Student: The target is an RNA-binding S4 domain-containing protein from Alteromonadales.

Target sequence: MTESIRLDKFLWAARFAKTRSVARDLVQSGKVTVNGQKVKPAKTVQVGDLVKCPRGYDVYEIEILALSEQRRSAQEAAKLFQETTESQTKREAQAELRKLNALYNPHPDTKPDKKQRRDLLKFKNS

Starting nanobody sequence: DVQLQASGGGSVQAGGSLRLSCVASQNISNVDRLGWYRQVPGSQRERVALIRNGDIEYAGSVEGRFTISRDNAKNSIYLQMNNLKPEDSAVYYCRANFGENYWGQGTQVTVSS

In silico complex, binder last:
């Protein structure tokens, strides 16, 4: 029975990193915090800990709901944590900004209609 | 730093009630995350109840039987546990986030059938 596991193992099992080595590097880079503090890869975590970790071009803040020593499907891995409301809100806002910024870089086969352009101007001015 | 002092555990028969208390050494009025967790030795800690930004969440196994509350004037967090079952036996830990995550020392709850 596992009461705690290493942070790098958790990040790997939860699919925040493809390998344990990538997870260790992420933690050593100083971009991962546990309960608000920078930590070493060997730091152990348990249910209830808050982890802030980069994933792609976003930073996720999650609460640990369960521990696993195995890396399973993405569907199962998603059951290991719950993203905080603030983290989710920030990511959703950034995703919307990325969509709007794509309208500034038209592709030869696509361009925004008048409504999409008007909405972009409203977003920039608010 | 911040200290959390948990109390109110004890032994009860199934169907009984207990009220857990957790007193913080600092003012909790602005604390957004307050909760109760429990752990049986050799098992993972389980989230039981959480107040998060004013919203309350319960584990499915305790919903309708347990009630989390706070009293900011007393810097206290409570867990009212009704209709207790043997599977509720565990050490109960309170939690509060004062920018960092703090834990109480735990209080034992034992429910006999």
């Amino acid at each position: 029975m596992t009461e705690s596991i290493r942070l790098d193992k958790f990040l790997w099992a939860a699919r925040f990193a493809k390998t344990r080595s990538v997870a260790r590097d992420l933690v050593q880079s100083g971009k991962v915090t546990v309960n608000g503090q920078k930590v070493k890869p060997a730091k152990t975590v348990q249910v209830g800990d808050l982890v802030k970790c980069p994933r792609g071009y976003d930073v996720y803040e999650i609460e640990i709901l369960a521990l696993s020593e195995q890396r399973r499907s993405a569907q199962e891995a998603a059951k290991l944590f719950q993203e905080t409301t603030e983290s989710q809100t920030k990511r959703e806002a950034q995703a919307e900004l990325r969509k709007l910024n794509a309208l500034y870089n038209p592709h030869p086969d696509t361009k925004p209609d008048k409504k999409q352009r008007r909405d972009l101007l409203k977003f920039k001015n608010s | 730093d911040v200290q959390l002092q948990a109390s109110g555990g004890g032994s009860v028969q199934a169907g009984g009630s207990l009220r857990l208390s957790c007193v913080a050494s600092q003012n909790i009025s602005n604390v957004d995350r307050l909760g109760w967790y429990r752990q049986v030795p050799g098992s993972q800690r389980e989230r039981v109840a959480l107040i998060r930004n004013g919203d309350i969440e319960y584990a499915g196994s305790v919903e309708g039987r347990f009630t989390i509350s706070r009293d900011n004037a007393k810097n206290s967090i409570y867990l009212q546990m009704n209709n207790l079952k043997p599977e509720d036996s565990a050490v109960y830990y309170c939690r509060a986030n004062f920018g960092e995550n703090y834990w109480g020392q735990g209080t034992q709850v034992t429910v006999s059938s």

Tutor: All the structures and outcomes we discuss are computed predictions rather than measurements, so real binding may differ.

Student: With each chain numbered sequentially, is the nanobody mutation p.Arg95His deleterious to binding of the target?

Tutor: No, it is predicted to be neutral. It replaces a long, positive side chain in CDR3 with a shorter, mostly uncharged ring. Neither version can be placed reliably on the target, so there are no trustworthy contacts to compare. The starting design remains the parent sequence, the one we build on.

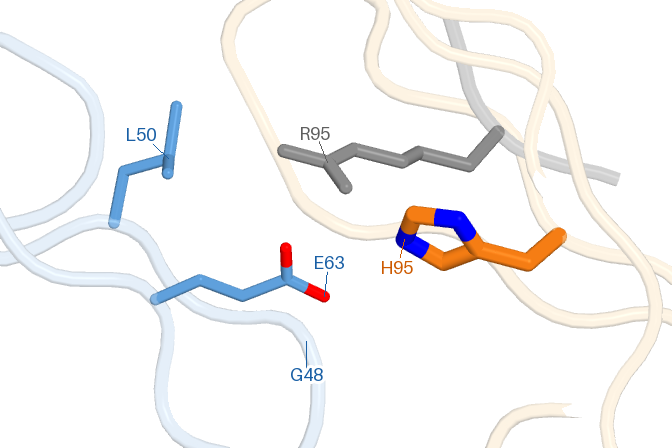
The p.Arg95His site is shown with target Gly48, Leu50 and Glu63, with the old side chain in gray, the new one in orange and target residues in blue. Each close-up shows one of several predicted models, with close polar atoms joined by dashes; the text goes by what most predictions agree on, which may be fewer bonds.

Student: Is the p.Arg52Lys/p.Asn101Arg design a stronger or weaker binder than the parent sequence?

Tutor: Weaker, by prediction. Lysine keeps the positive charge at position 52 in CDR2, while arginine adds charge and length at 101 in CDR3. The binding arrangement is uncertain before and after, so I cannot trace the decline to a contact or to either mutation. Both are dropped.

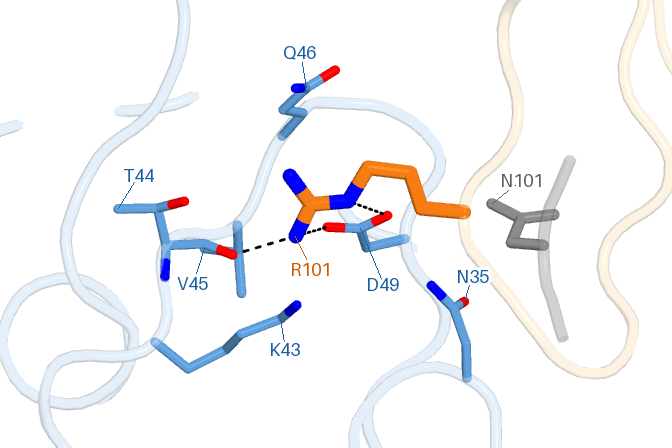
The p.Asn101Arg site is shown with target Asn35, Lys43, Gln46 and Asp49.

Student: Is the p.Arg33Phe version a better binder than the parent sequence?

Tutor: No, it is modelled as a poorer binder. This CDR1 position trades a charged hydrogen-bond donor for a hydrophobic ring. That may reflect a preference for arginine's chemistry, but neither design has a dependable placement to show why. Arg33 stays.

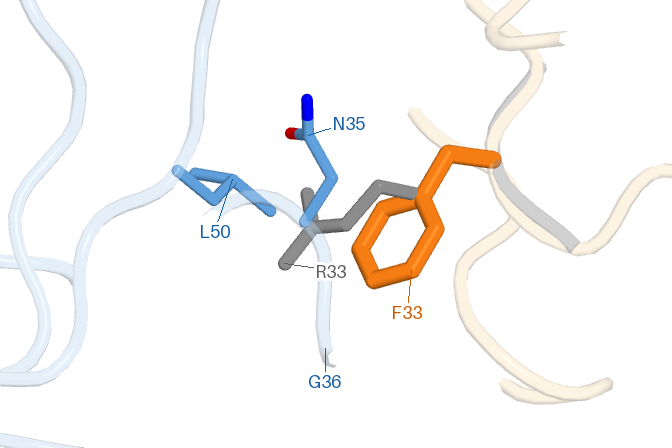
The p.Arg33Phe site is shown with target Asn35, Gly36 and Leu50.

Student: Choose one label for p.Asn97Leu/p.Asn101Gln: beneficial, detrimental, or neutral.

Tutor: Beneficial, in the prediction. With these CDR3 mutations, a previously uncertain binder takes up a defined position. Its Leu97 rests against target Asn35, in a loop. Its Gln101 hydrogen-bonds to the backbone of target Val47 and to target Asp49, and lies against the target strand at Gly48 and Asp49.

Glutamine carries asparagine's amide one carbon farther out, which plausibly brings those partners within reach, while leucine offers a nonpolar surface for packing. The two arrive together, so neither gets sole credit. This design becomes the parent sequence.

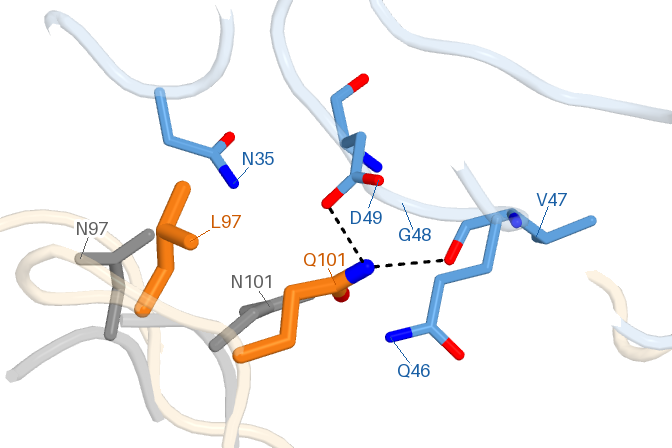
The p.Asn97Leu/p.Asn101Gln sites are shown with target Asn35, Val47, Gly48 and Asp49.

Student: I'm worried p.Arg33Tyr/p.Arg52Trp might wreck binding. Should I be?

Tutor: Yes, binding is predicted to worsen greatly. In the parent sequence, Arg33 lies against target Leu50 and forms a salt bridge with target Glu63, while Arg52 forms one with target Glu86. The aromatic replacements cannot pair with those negative charges, and the binder no longer has a clear position. Lost charge or added ring bulk at either site could be responsible. Both arginines stay.

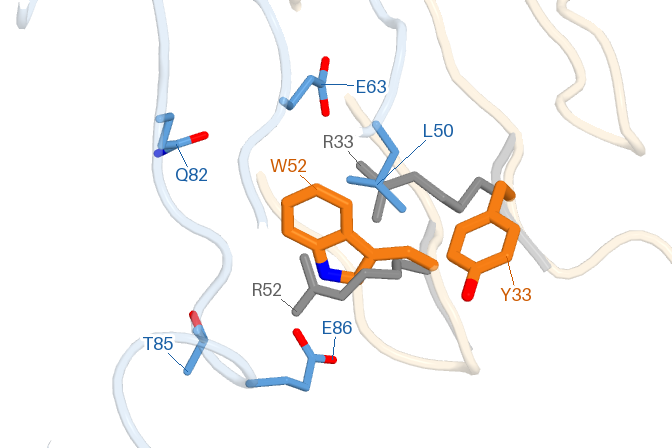
The p.Arg33Tyr/p.Arg52Trp sites are shown with target Leu50, Glu63, Gln82, Thr85 and Glu86.

Student: Is p.Arg33Met/p.Arg52His deleterious to binding?

Tutor: Yes, it is expected to be severely deleterious. Methionine could in principle imitate arginine's flexible stem against target Leu50, but it has no charge for target Glu63. Histidine is a short, mostly neutral substitute opposite target Glu86. The placement again becomes unreliable, which suggests that these side chains cannot stand in for at least one of the arginines. The parent sequence is unchanged.

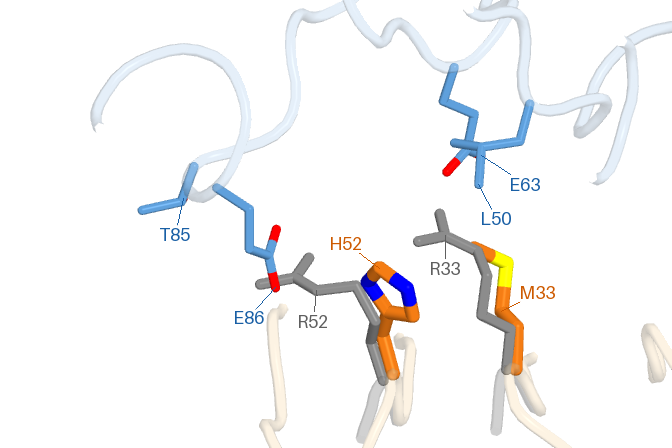
The p.Arg33Met/p.Arg52His sites are shown with target Leu50, Glu63, Thr85 and Glu86.

Student: Is the p.Leu97Ala/p.Gly99Asp design stronger or weaker than the parent sequence?

Tutor: Its predicted binding is far weaker. In the parent's CDR3, Leu97 presses against target Asn35 and Gly99 just grazes it. After the mutations, no trustworthy arrangement remains. Alanine removes most of leucine's packing surface, and aspartate adds charge while restricting a backbone that glycine leaves flexible. Either might cause the loss, and neither is kept.

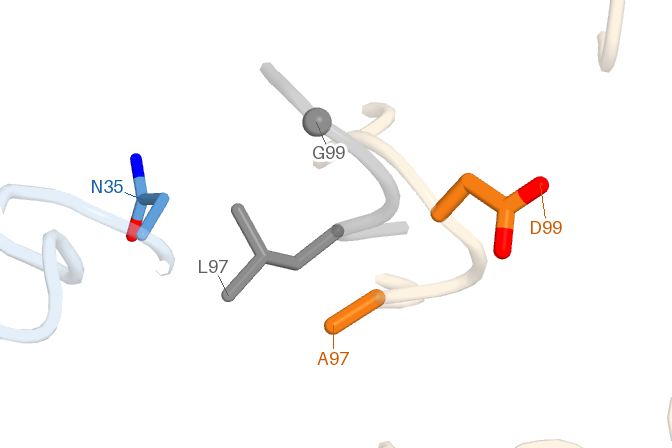
The p.Leu97Ala/p.Gly99Asp sites are shown with target Asn35.

Student: Does p.Leu97Tyr/p.Gly99Ser make a better binder than the parent sequence?

Tutor: No, the prediction is a poorer one. The parent's contacts with target Asn35 give way to an uncertain placement. Tyrosine's rigid ring may fit less well than leucine, or even a small serine may disturb the loop at 99. This pair cannot separate those explanations. The binder keeps Leu97 and Gly99.

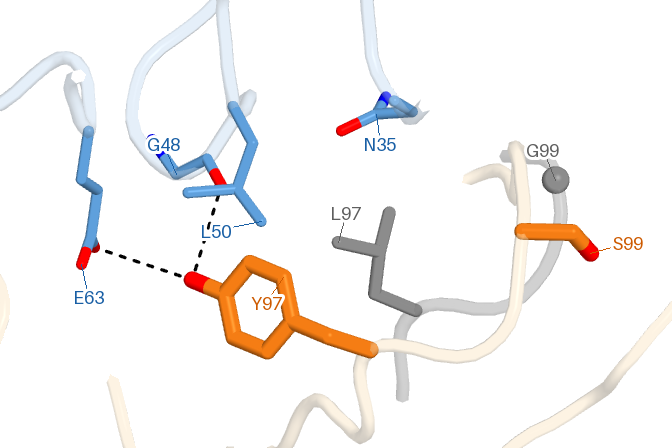
The p.Leu97Tyr/p.Gly99Ser sites are shown with target Asn35, Gly48, Leu50 and Glu63.

Student: Which label fits p.Gln101Tyr: beneficial, detrimental, or neutral?

Tutor: Detrimental, by a large predicted margin. The binder's Gln101 hydrogen-bonds to the target's Val47 backbone and Asp49, whereas the tyrosine design has no settled position. Tyrosine can form hydrogen bonds too, but a hydroxyl on a bulky ring probably cannot reproduce the amide's geometry. This single mutation shows that position 101 matters in its own right. Gln101 stays.

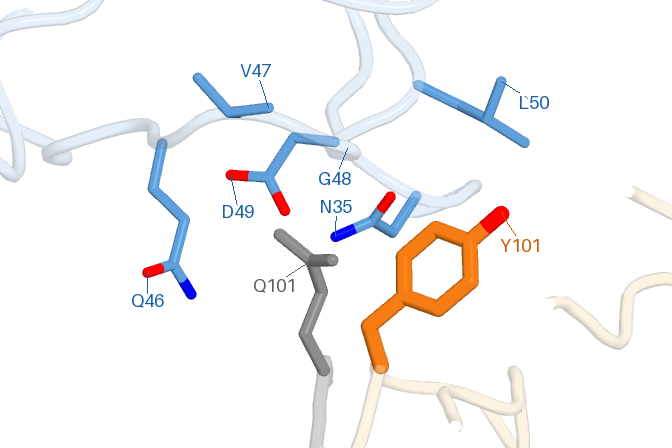
The p.Gln101Tyr site is shown with target Gln46, Val47, Gly48 and Asp49.

Student: Should I worry that p.Asn53Lys might wreck binding?

Tutor: No, it is predicted to enhance it. Asn53 in CDR2 only brushes target Glu86, and Lys53 makes no lasting contact. The binder's Arg95 also loses a hydrogen bond to the backbone of target Gly48, so the contacts do not explain the gain. Longer-range attraction to this acidic patch is one possibility. Lys53 joins the parent sequence.

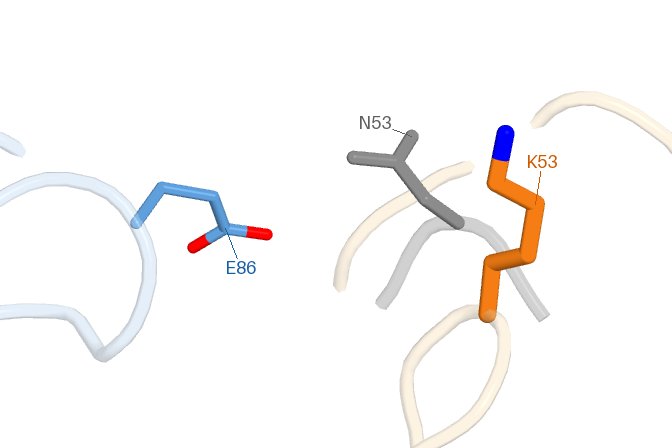
The p.Asn53Lys site is shown with target Glu86.

Student: Is p.Leu97Lys deleterious to binding of the target?

Tutor: Yes, it is computed to be deleterious. In the current parent sequence, Leu97 sits against target Leu50. Lysine keeps that contact, but the binder shifts. Its framework gains hydrogen bonds from the Gly42 backbone to target Glu3 and from Arg45 to target Gln46, and Arg45 also meets target Val47.

In exchange, binder Arg33 leaves target Leu50, binder Tyr37 leaves target Val47, and binder Gln101 loses its bond to that valine's backbone. A charged tip may sit poorly beside a hydrophobic partner, and the new contacts apparently do not compensate. Leu97 is retained.

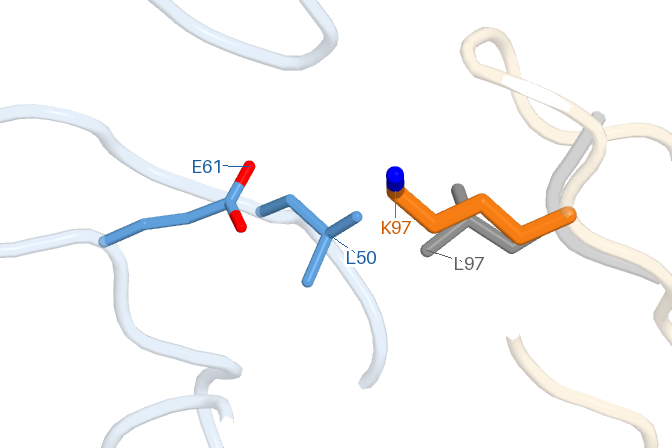
The p.Leu97Lys site is shown with target Leu50 and Glu61.

Student: Is the p.Gln101Leu design a stronger or weaker binder than the parent sequence?

Tutor: Much weaker, as modelled. Leucine touches target Asp49, and binder Tyr37 gains contact with target Gly48. However, a hydrocarbon side chain cannot make glutamine's hydrogen bonds to the target's Val47 backbone and Asp49. Simply filling the space seems insufficient beside these polar groups, so the parent sequence stands.

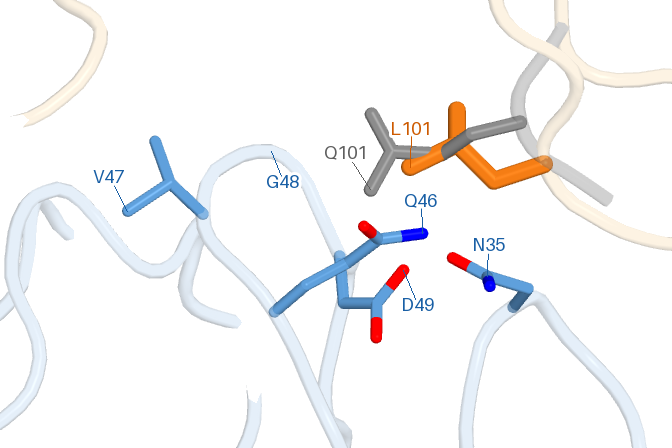
The p.Gln101Leu site is shown with target Gln46, Val47, Gly48 and Asp49.

Student: Is the p.Gln101Asn version a better binder than the parent sequence?

Tutor: No, it is expected to bind less well. Asparagine keeps the hydrogen bond to target Asp49, but bonds to the target backbone at Gly48 instead of Val47. Elsewhere, binder Tyr37 settles against target Gly48, binder Arg95 bonds to that glycine's backbone, and binder Trp103 bonds to target Gln46, while binder Leu97 loses target Leu50.

Keeping the amide may be why the cost is smaller than with leucine or tyrosine, but glutamine's extra reach appears to suit the site better. Gln101 stays.

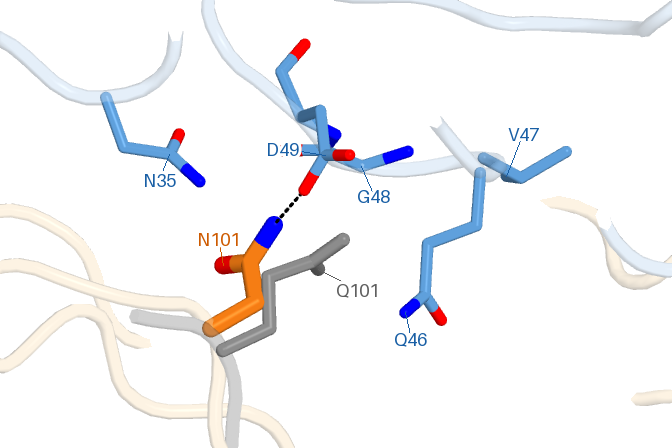
The p.Gln101Asn site is shown with target Gln46, Val47, Gly48 and Asp49.

Student: Choose one label for p.Gly99Leu: beneficial, detrimental, or neutral.

Tutor: Strongly detrimental, by prediction. Gly99 skims target Asn35, and leucine makes only glancing contact with target Asn35 and Gln37. That hardly explains so large a loss. CDR3 may need a backbone shape that glycine adopts easily, which would also fit the poorer designs carrying aspartate or serine here. Gly99 is kept.

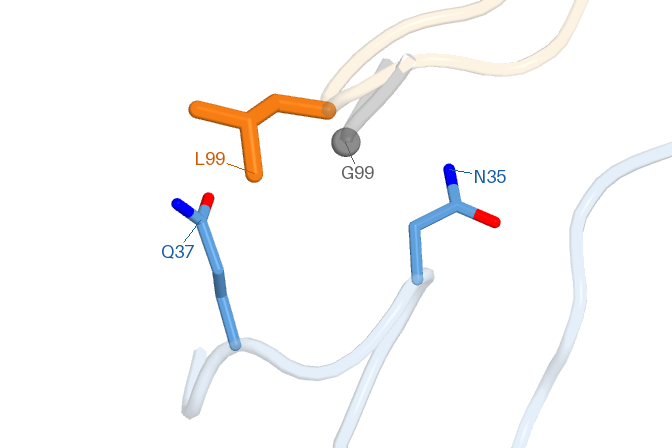
The p.Gly99Leu site is shown with target Asn35 and Gln37.

Student: I'm worried p.Val31Ile might ruin binding. Should I be?

Tutor: No, predicted binding improves. Neither residue at this CDR1 position touches the target consistently. The gains lie elsewhere: framework Tyr37 meets target Gly48, framework Arg47 lies against target Leu65, and binder Arg95 recovers its hydrogen bond to the target's Gly48 backbone.

The extra carbon may adjust packing within the binder and so change how it sits. The Tyr37 and Arg95 contacts also appear with p.Gln101Asn, however, so they do not guarantee improvement. Ile31 enters the parent sequence.

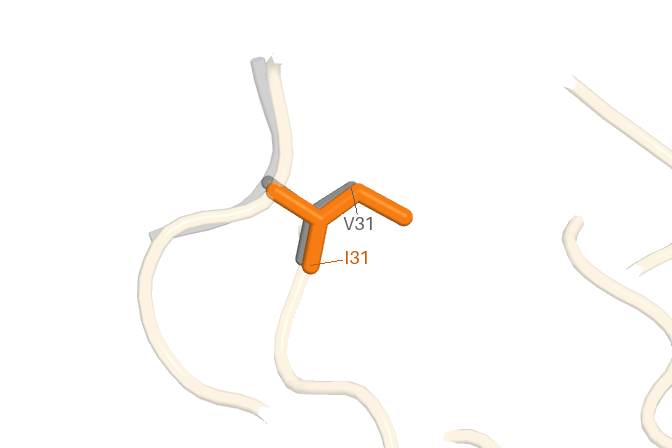
The p.Val31Ile site is shown, with no target residue near enough to draw.

Student: Is p.Gly54Asp deleterious to binding?

Tutor: No, it is modelled as neutral. Neither glycine nor aspartate at this CDR2 position holds a contact with the target, which may be why the added charge is tolerated. The parent sequence keeps Gly54.

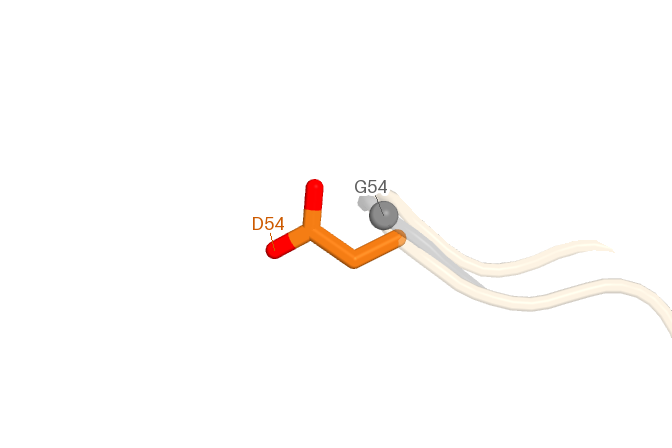
The p.Gly54Asp site is shown, with no target residue near enough to draw.

Student: Is the p.Arg52Ser/p.Gly54Asp design stronger or weaker than the parent sequence?

Tutor: Stronger, in the prediction. Ser52 gives up arginine's salt bridge with target Glu86 and makes no steady contact. Asp54 now rests against target Thr85, in a helix, despite lying near the like charge of target Glu86. Binder Glu57 also gains packing against target Gln82.

Because p.Gly54Asp alone is neutral, the gain seems to require Ser52, by itself or together with Asp54. A small residue may let CDR2 settle more closely against the target. The salt bridge at 52 is dispensable here, so the earlier paired losses at 33 and 52 may reflect removing Arg33 or placing a ring at 52. Both new mutations are kept.

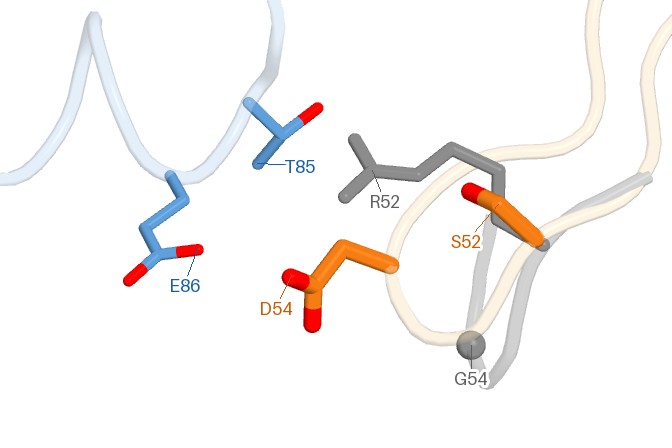
The p.Arg52Ser/p.Gly54Asp sites are shown with target Thr85 and Glu86.

Student: Which design is best overall?

Tutor: It is p.Val31Ile/p.Arg52Ser/p.Asn53Lys/p.Gly54Asp/p.Asn97Leu/p.Asn101Gln, which has a confidently modelled interface and is predicted to bind far better than the start.

Final sequence: DVQLQASGGGSVQAGGSLRLSCVASQNISNIDRLGWYRQVPGSQRERVALISKDDIEYAGSVEGRFTISRDNAKNSIYLQMNNLKPEDSAVYYCRALFGEQYWGQGTQVTVSS

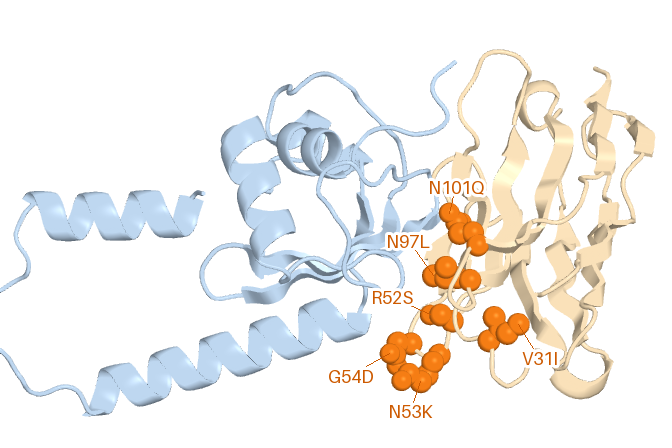
The whole final complex is shown with the target in pale blue, the binder in pale orange and side chains that differ from the start as orange spheres.

Student: What does this target want from a binder?

Tutor: The predictions favor positive and polar groups around target Glu63, which forms salt bridges with binder Arg33, Arg47 and Arg95 and a hydrogen bond with binder Tyr37. Arg33, Tyr37 and Arg47 also cover the target's hydrophobic Leu50, Val47 and Leu65, respectively. Binder Gln44, Asp55 and Glu57 add hydrogen bonds to the target's Leu67 backbone, Thr85 and Gln82, in that order. Most of these roles rest on modelled contacts alone.

In CDR3, the predictions favor glutamine at 101, an amide long enough to reach both the target's Val47 backbone and Asp49. They also favor nonpolar leucine at 97, against target Asn35 and Leu50, and glycine at 99. In the other loops they prefer Ile31, Lys53 and a small Ser52 alongside Asp54, apparently for largely indirect reasons.

They argue against a shorter, nonpolar or aromatic residue at 101, lysine at 97, bulk at 99, and giving up the positive charge at 33.